Side-chain substitutions in a nanobody against a Parcubacteria RNA pyrophosphohydrolase

This site on the Parcubacteria group RNA pyrophosphohydrolase mixes greasy helical side chains with acidic groups, lysines and exposed backbone. A binder must cover the nonpolar surface without stranding the polar groups beside it. All structures and binding outcomes below are computed, and none has been measured.

Target sequence (possibly a single domain): MSIKPLPQVPNCFYRVSIKGLILNERRNKFLISKDEAGFWDLPGGGLEWGETPQDDLAREVEEEMNLTITKTASRPCYFLTGKQTVNPNIHIVNIIFECQVDNFDFTPSPECLEIKFVDSKDIIELEVSDGVIKLMQIFDPQNHTVQI

Starting nanobody: QVQLVESGGGLVQAGGSLRLSCAASGNKNSIALAGWYRQTPGSQRELVATILKNANNPAGNTNYVDSVKGRFTISGDNAKNTVYLQMSSLKPEDTAVYYCNLVTDGLYSSYADRYWGQGTQVTVSS

Predicted complex (target, then binder):
Amino acid sequence: MSIKPLPQVPNCFYRVSIKGLILNERRNKFLISKDEAGFWDLPGGGLEWGETPQDDLAREVEEEMNLTITKTASRPCYFLTGKQTVNPNIHIVNIIFECQVDNFDFTPSPECLEIKFVDSKDIIELEVSDGVIKLMQIFDPQNHTVQI
Amino acid sequence: QVQLVESGGGLVQAGGSLRLSCAASGNKNSIALAGWYRQTPGSQRELVATILKNANNPAGNTNYVDSVKGRFTISGDNAKNTVYLQMSSLKPEDTAVYYCNLVTDGLYSSYADRYWGQGTQVTVSS
């Protein structure tokens, strides 16, 4: 069976990105990472064809941080929209899954030079993605009291 | 282009009160996160208070540096595109130039936009 070309992208097209909500021990802060350009974002990246969201997130966290995800929730906890940095005509949806890693002894990479657990007071002095700001406006630790 | 204008500073006796305002002109996005900083000559700016708009807390998630806790209150008015700092029980140590900082959703990028005001002087005499 031959591969058919993709249809033309309509005006309201959204690309899917899978992001991880990694909570600290008290479950009241979430992890963000700083890239080589100095900007902070959620760990994760674009969903690739043929992978589940959980597999994609595991691959992205391994590639960015050299960390191993030990659990990923079966259902997403947040849905946020945004725009791609390099082409703001491309809109994205961030589908966020709570996940856990085996440790935080990460290996630096261009996508992750530094990690930090943040709440609202922590992010005012950071150069953060639109996604981090939007997540912080709806994040409520009381919604995350049950372990995944 | 978003511009921030602080007002409400001035000279006040110790124990008095002032209300600072930070009005954002040209902003079409709601204010997501705001803060007040202060700076004395020869020192770095000090974060004084923050407020984050949060869907589960209509008054906003606030935080304060210990030295102003219980005396200062940060608040926002999205209808007026304005953030306030109510300062009470003022002390000479509160004398500084006060700056507001505003963080909004990115208008043309995936990064949050950040704006600074020009500052307003608060002087507390003993």

Numbering is sequential along each chain, without an antibody scheme. Substitutions are always in the binder, and target residues are identified as such. Each design is built on and compared with the reference, the best design so far, initially the starting nanobody.

1. K53R, A112W and R114I. Lys53 in CDR2 grazes target Gln137. In CDR3, Ala112 pairs its backbone with target Val128, while Arg114 forms a salt bridge with target Glu127 and hydrogen-bonds to the backbone of target Ile124 and Leu126. The predicted effect is strongly negative, and no reliable complex emerges. Isoleucine cannot supply arginine's polar bonds, and tryptophan may crowd the backbone pairing.

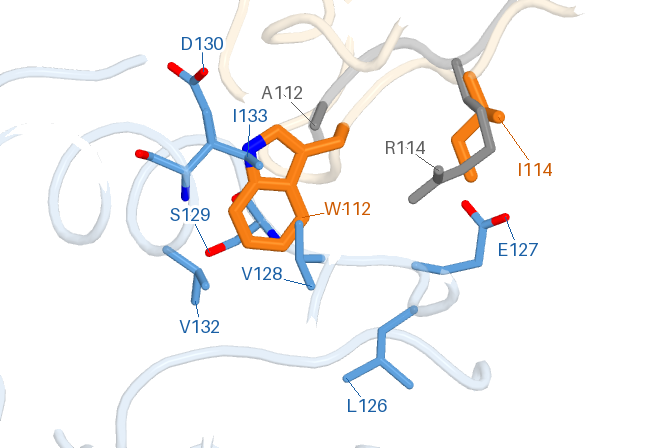
A112W and R114I overlaid on the reference pose near target Glu127, Val128 and Ile133, with old side chains gray, new ones orange and target residues blue. In every panel, a dashed line is a polar contact in that particular model; the text counts only contacts that most of the models share.

2. A55L and S110N. Ala55 in CDR2 makes a backbone hydrogen bond with target Gln137. Ser110 in CDR3 makes one with target Asp130 and rests against target Lys83 and Thr85. Computed binding goes down. Leu55 meets target Ile138 instead, and Asn110 keeps its backbone bond but shifts to target Gln84. Arg114 loses its salt bridge, suggesting that the larger side chains disturb the fit.

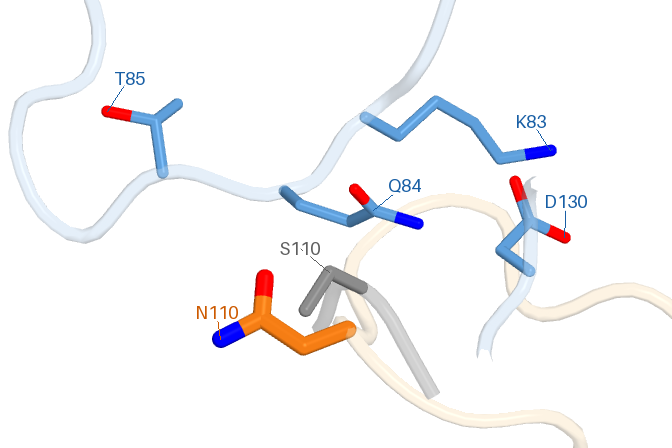
S110N beside target Lys83, Gln84, Thr85 and Asp130.

3. G106P and R114K. The backbone of Gly106 in CDR3 hydrogen-bonds to target Asp130, and Arg114 holds target Glu127 and the nearby backbone. The pair is predicted to be damaging. Proline, lacking an amide hydrogen, merely leans on target Asp130. Lys114 bonds to the backbone of target Ile124, Glu125 and Leu126 but forms no salt bridge, so positive charge alone may not replace arginine's broad guanidinium group.

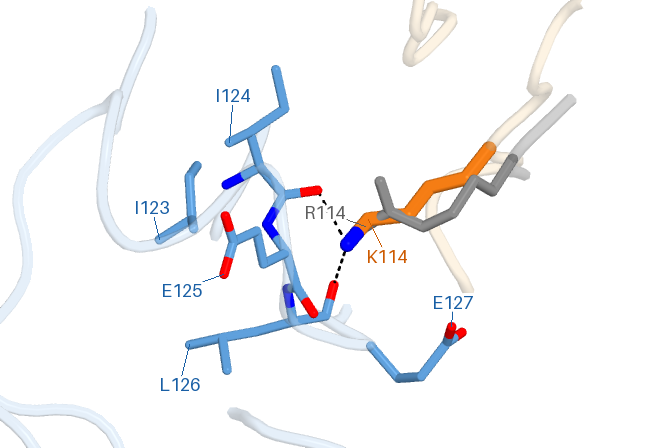
R114K beside target Ile124, Glu125, Leu126 and Glu127.

4. A34P and Y111R. Ala34 in CDR1 brushes target Ile124, and Tyr111 in CDR3 lies against target Phe39, Thr85 and Ser129. These substitutions are predicted to be tolerated, without gain, and the reference stands. Pro34 has no persistent contact, while Arg111 retains only target Phe39. The aromatic ring appears dispensable.

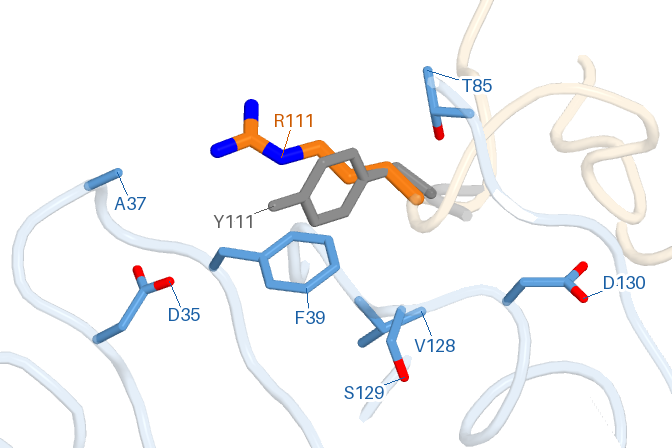
Y111R near target Phe39, Thr85 and Ser129.

5. V103I and Y111Q. Val103 in CDR3 touches target Ile133, and Tyr111 covers the patch around target Phe39. Computed binding is essentially unchanged, so neither substitution is kept. Ile103 reaches target Ile124 as well, whereas Gln111 makes no lasting contact and Ser110 loses its backbone bond. Gains may offset losses, though Tyr111 again seems to contribute little.

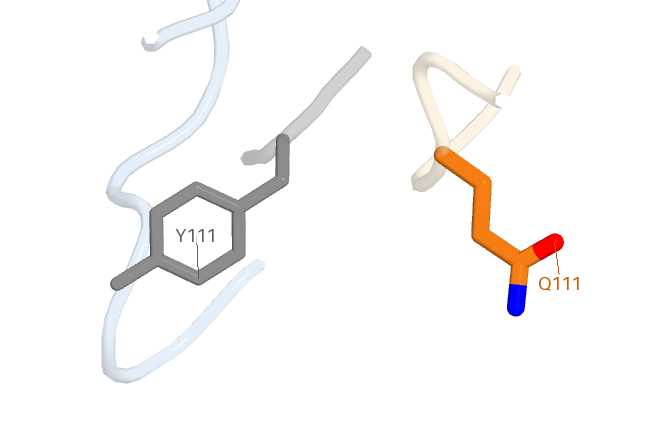
Y111Q with the old binder overlaid on the new pose, where no target residue is close enough to draw.

6. L107V and A112V. Leu107 in CDR3 skims target Lys83, and Ala112 pairs with the backbone of target Val128. The predicted effect is neutral, leaving the reference in place. Val107 has no stable contact. Val112 preserves the pairing and adds nonpolar contact with target Val128 and Ile133, but Gly106 loses its bond to target Asp130. Position 112 apparently has room for a modest side chain.

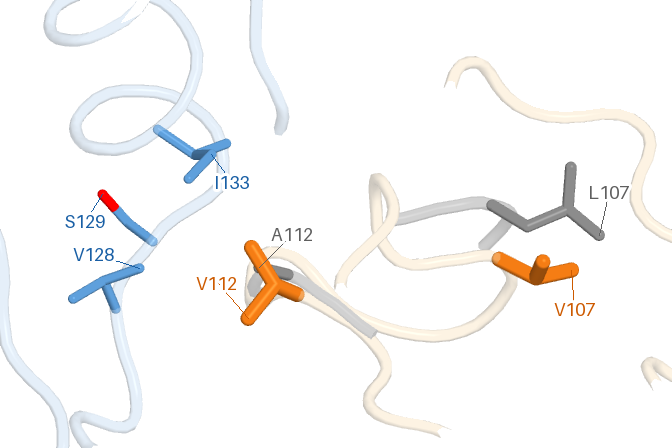
A112V and L107V, with target Val128, Ser129 and Ile133.

7. G35I, Y108M and R114W. Gly35 in CDR1 and Tyr108 in CDR3 lie at the fringes of target Ile124 and Pro88, respectively, while Arg114 bridges to target Glu127. Computed binding falls sharply, and the placement of the binder becomes uncertain. Loss of the arginine is a plausible cause, although isoleucine could also overfill the space at position 35.

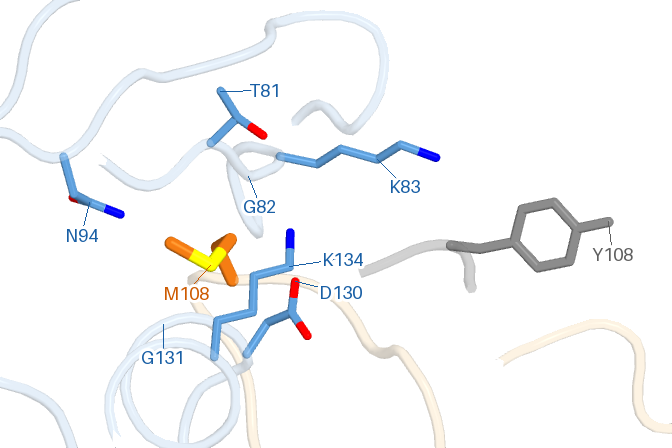
Y108M overlaid on the reference pose near target Lys83, Asp130 and Lys134.

8. L33E, L52I and D105T. Leu33 in CDR1 covers target Ile123 and Ile124, and Leu52 in CDR2 contacts target Ser120 and Met136. Asp105 in CDR3 touches target Lys134 but sits near the like charge of target Asp130. The combination is predicted to be severely damaging. No dependable complex is available to inspect, but burying glutamate against isoleucines would probably outweigh any relief of charge repulsion.

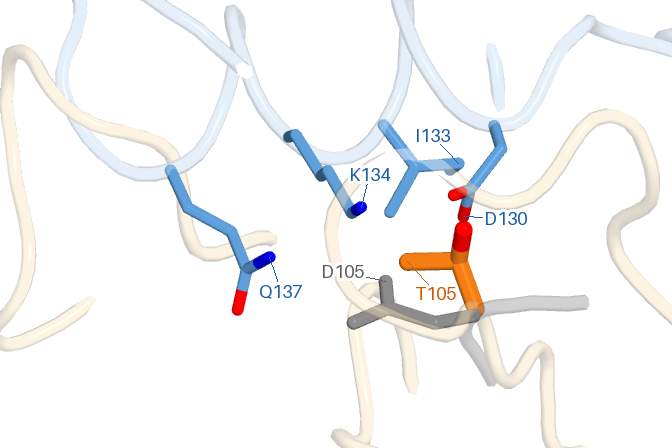
D105T overlaid on the reference pose near target Asp130, Ile133, Lys134 and Gln137.

9. A32L and R114G. Ala32 in CDR1 lightly contacts target Ile133 and Gln137, and Arg114 bonds to the target segment from Ile124 to Glu127. The predicted effect is heavily negative, with no convincing binding geometry. Glycine removes all of arginine's side-chain interactions, a likely explanation, though crowding by Leu32 cannot be excluded.

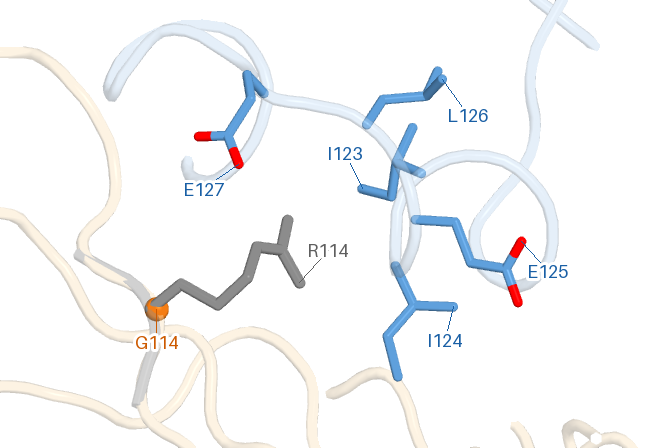
R114G overlaid on the reference pose near target Ile124, Leu126 and Glu127.

10. L33A, K53L and N54D. Leu33 rests on target Ile123 and Ile124, Lys53 grazes target Gln137, and Asn54 in CDR2 hydrogen-bonds to the backbone of target Met136. Computed binding drops steeply, and the binder finds no well-defined position. Alanine probably leaves the isoleucines poorly covered, and aspartate cannot donate a side-chain hydrogen bond to a carbonyl.

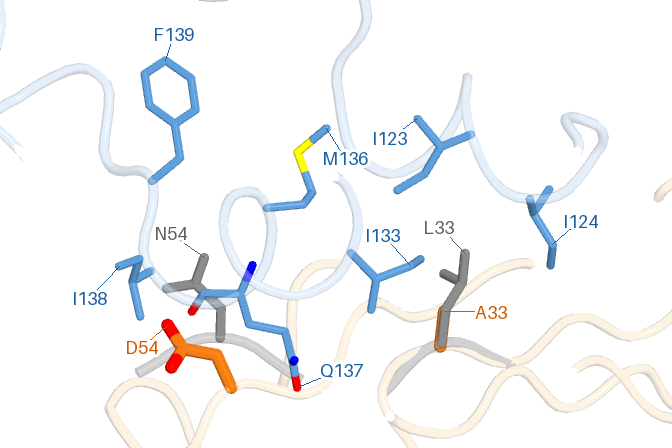
N54D and L33A overlaid on the reference pose near target Ile123, Ile124 and Met136.

11. V103L and S110G. Val103 contacts target Ile133, while Ser110 sits against target Lys83 and Thr85 and pairs with the backbone of target Asp130. This design is predicted to be strongly advantageous and becomes the reference. Leu103 spans target Ile124 and Ile133, Gly110 keeps the backbone bond, and Ala32 and Asp105 gain contact with target Gln137. Isoleucine had similar reach in design 5 without net benefit, so leucine's shape or a closer fit permitted by glycine may matter. Neither substitution is tested alone.

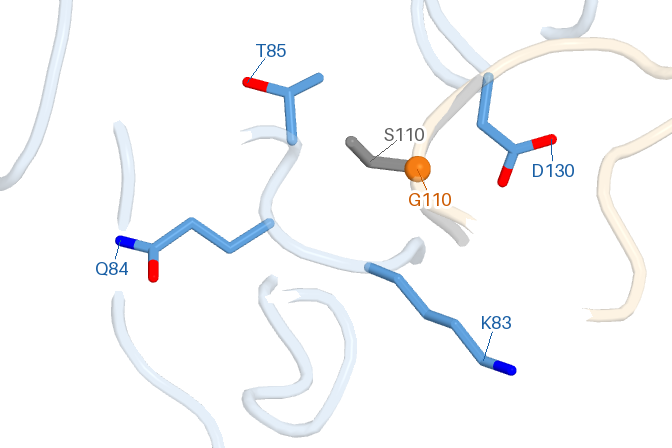
S110G beside target Lys83, Gln84, Thr85 and Asp130.

12. L33R and N101Y. Leu33 now contacts target Ser120, Ile123 and Ile124, and Asn101 in CDR3 just reaches target Ile124. Computed binding goes down markedly, with no trustworthy complex. Both substitutions bring bulk toward the same isoleucine, and arginine adds a charge that this nonpolar patch probably cannot accommodate.

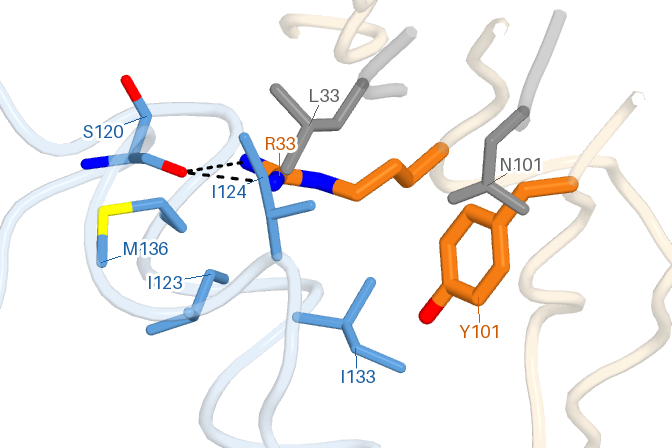
L33R and N101Y overlaid on the reference pose near target Ser120, Ile123 and Ile124.

13. K53L, N56I and D105F. Lys53 skims target Gln137, and Asn56 in CDR2 touches target Asp140. Asp105 contacts target Lys134 and hydrogen-bonds to target Gln137, but remains near target Asp130. The predicted effect is positive, and this design becomes the reference. Phe105 lies across target Asp130, Ile133 and Lys134, plausibly exchanging repulsion for nonpolar contact. CDR2 changes its bonding: the Leu53 and Ile56 backbones engage target Gln137, Ile56 meets target Ile138, and Asn57 bonds to target Asp140, while Asn54 and Ala55 lose their earlier hydrogen bonds. K53L also appears in design 10, whose predicted loss therefore probably reflects its other substitutions.

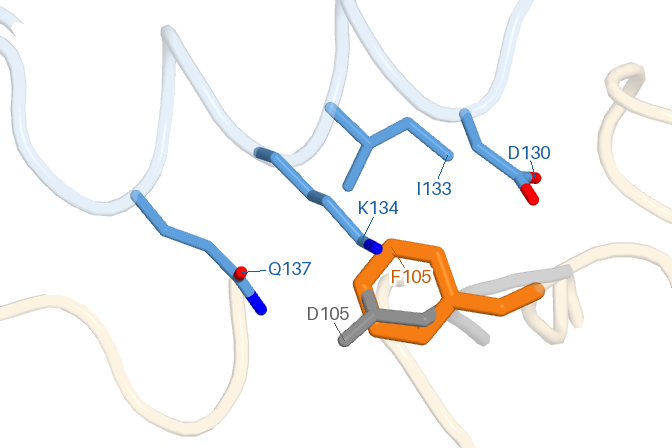
D105F beside target Asp130, Ile133, Lys134 and Gln137.

14. T104I, Y108N and R114S. Thr104 in CDR3 and Tyr108 make marginal contact with target Asp130 and Pro88, respectively, and Arg114 retains its salt bridge and hydrogen bonds. The predicted effect is negative and large. Ile104 and Asn108 have no consistent contacts, Ser114 only brushes target Ile124, and Gly106 loses its bond to target Asp130. Serine seems too short to replace the arginine.

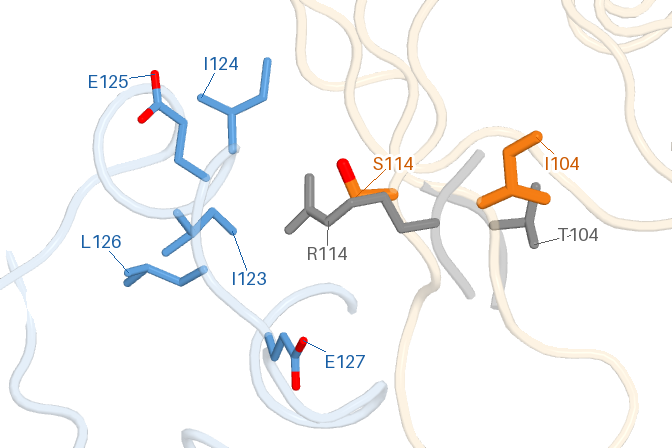
R114S and T104I, with target Ile124, Leu126 and Glu127.

15. L33A, L52V and L53P. Leu33 covers target Ile123 and Ile124, Leu52 contacts target Ser120, Met136 and Gln137, and the Leu53 backbone bonds to target Gln137. Computed binding declines. Ala33 keeps only faint contact with target Ile124, and Val52 exchanges target Met136 for Ile123. Pro53 loses the backbone bond, and Ile56 releases target Gln137 and Ile138. New bonds to target Gln137 from Ala32 and Asn54 apparently do not compensate.

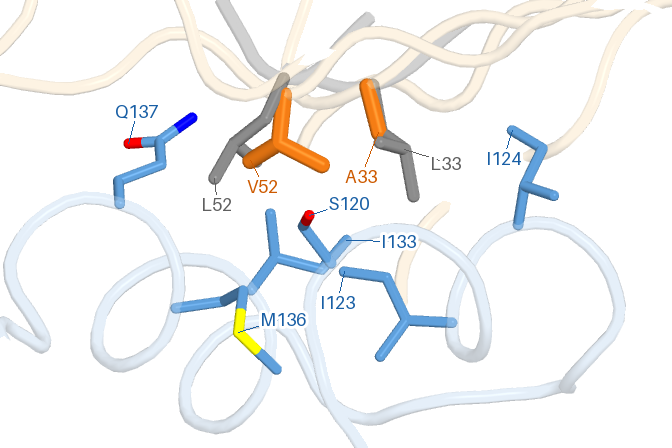
L52V and L33A near target Ser120, Ile123, Ile124 and Met136.

Design 13 is the best overall, carrying K53L, N56I, V103L, D105F and S110G. Its interface is confidently modelled, and its predicted binding is far better than that of the starting nanobody.

Final sequence: QVQLVESGGGLVQAGGSLRLSCAASGNKNSIALAGWYRQTPGSQRELVATILLNAINPAGNTNYVDSVKGRFTISGDNAKNTVYLQMSSLKPEDTAVYYCNLLTFGLYSGYADRYWGQGTQVTVSS

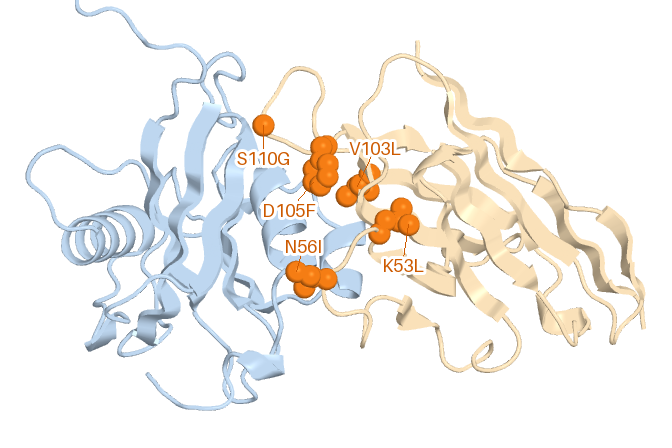
The final complex, with the target pale blue, the binder pale orange and side chains that differ from the start as orange spheres.

The predictions favor a nonpolar core bordered by specific polar bonds, although substitutions always come in groups and individual roles remain inferences. The core places leucines at binder positions 33, 52 and 103 over target Ile123, Ile124, Ile133 and Met136, with Phe105 alongside instead of an acid near target Asp130. At the border, the predictions favor Arg114 for target Glu127 and the adjacent backbone, glycines at binder positions 106 and 110, and a small residue at 112, preserving backbone bonds to target Asp130 and Val128. Binder Leu53 and Ile56 suit a CDR2 whose backbone engages target Gln137, while binder position 111 is permissive. The changes to avoid are replacing Arg114, charging or shortening Leu33, and putting proline at binder positions 53 or 106, where the backbone forms hydrogen bonds.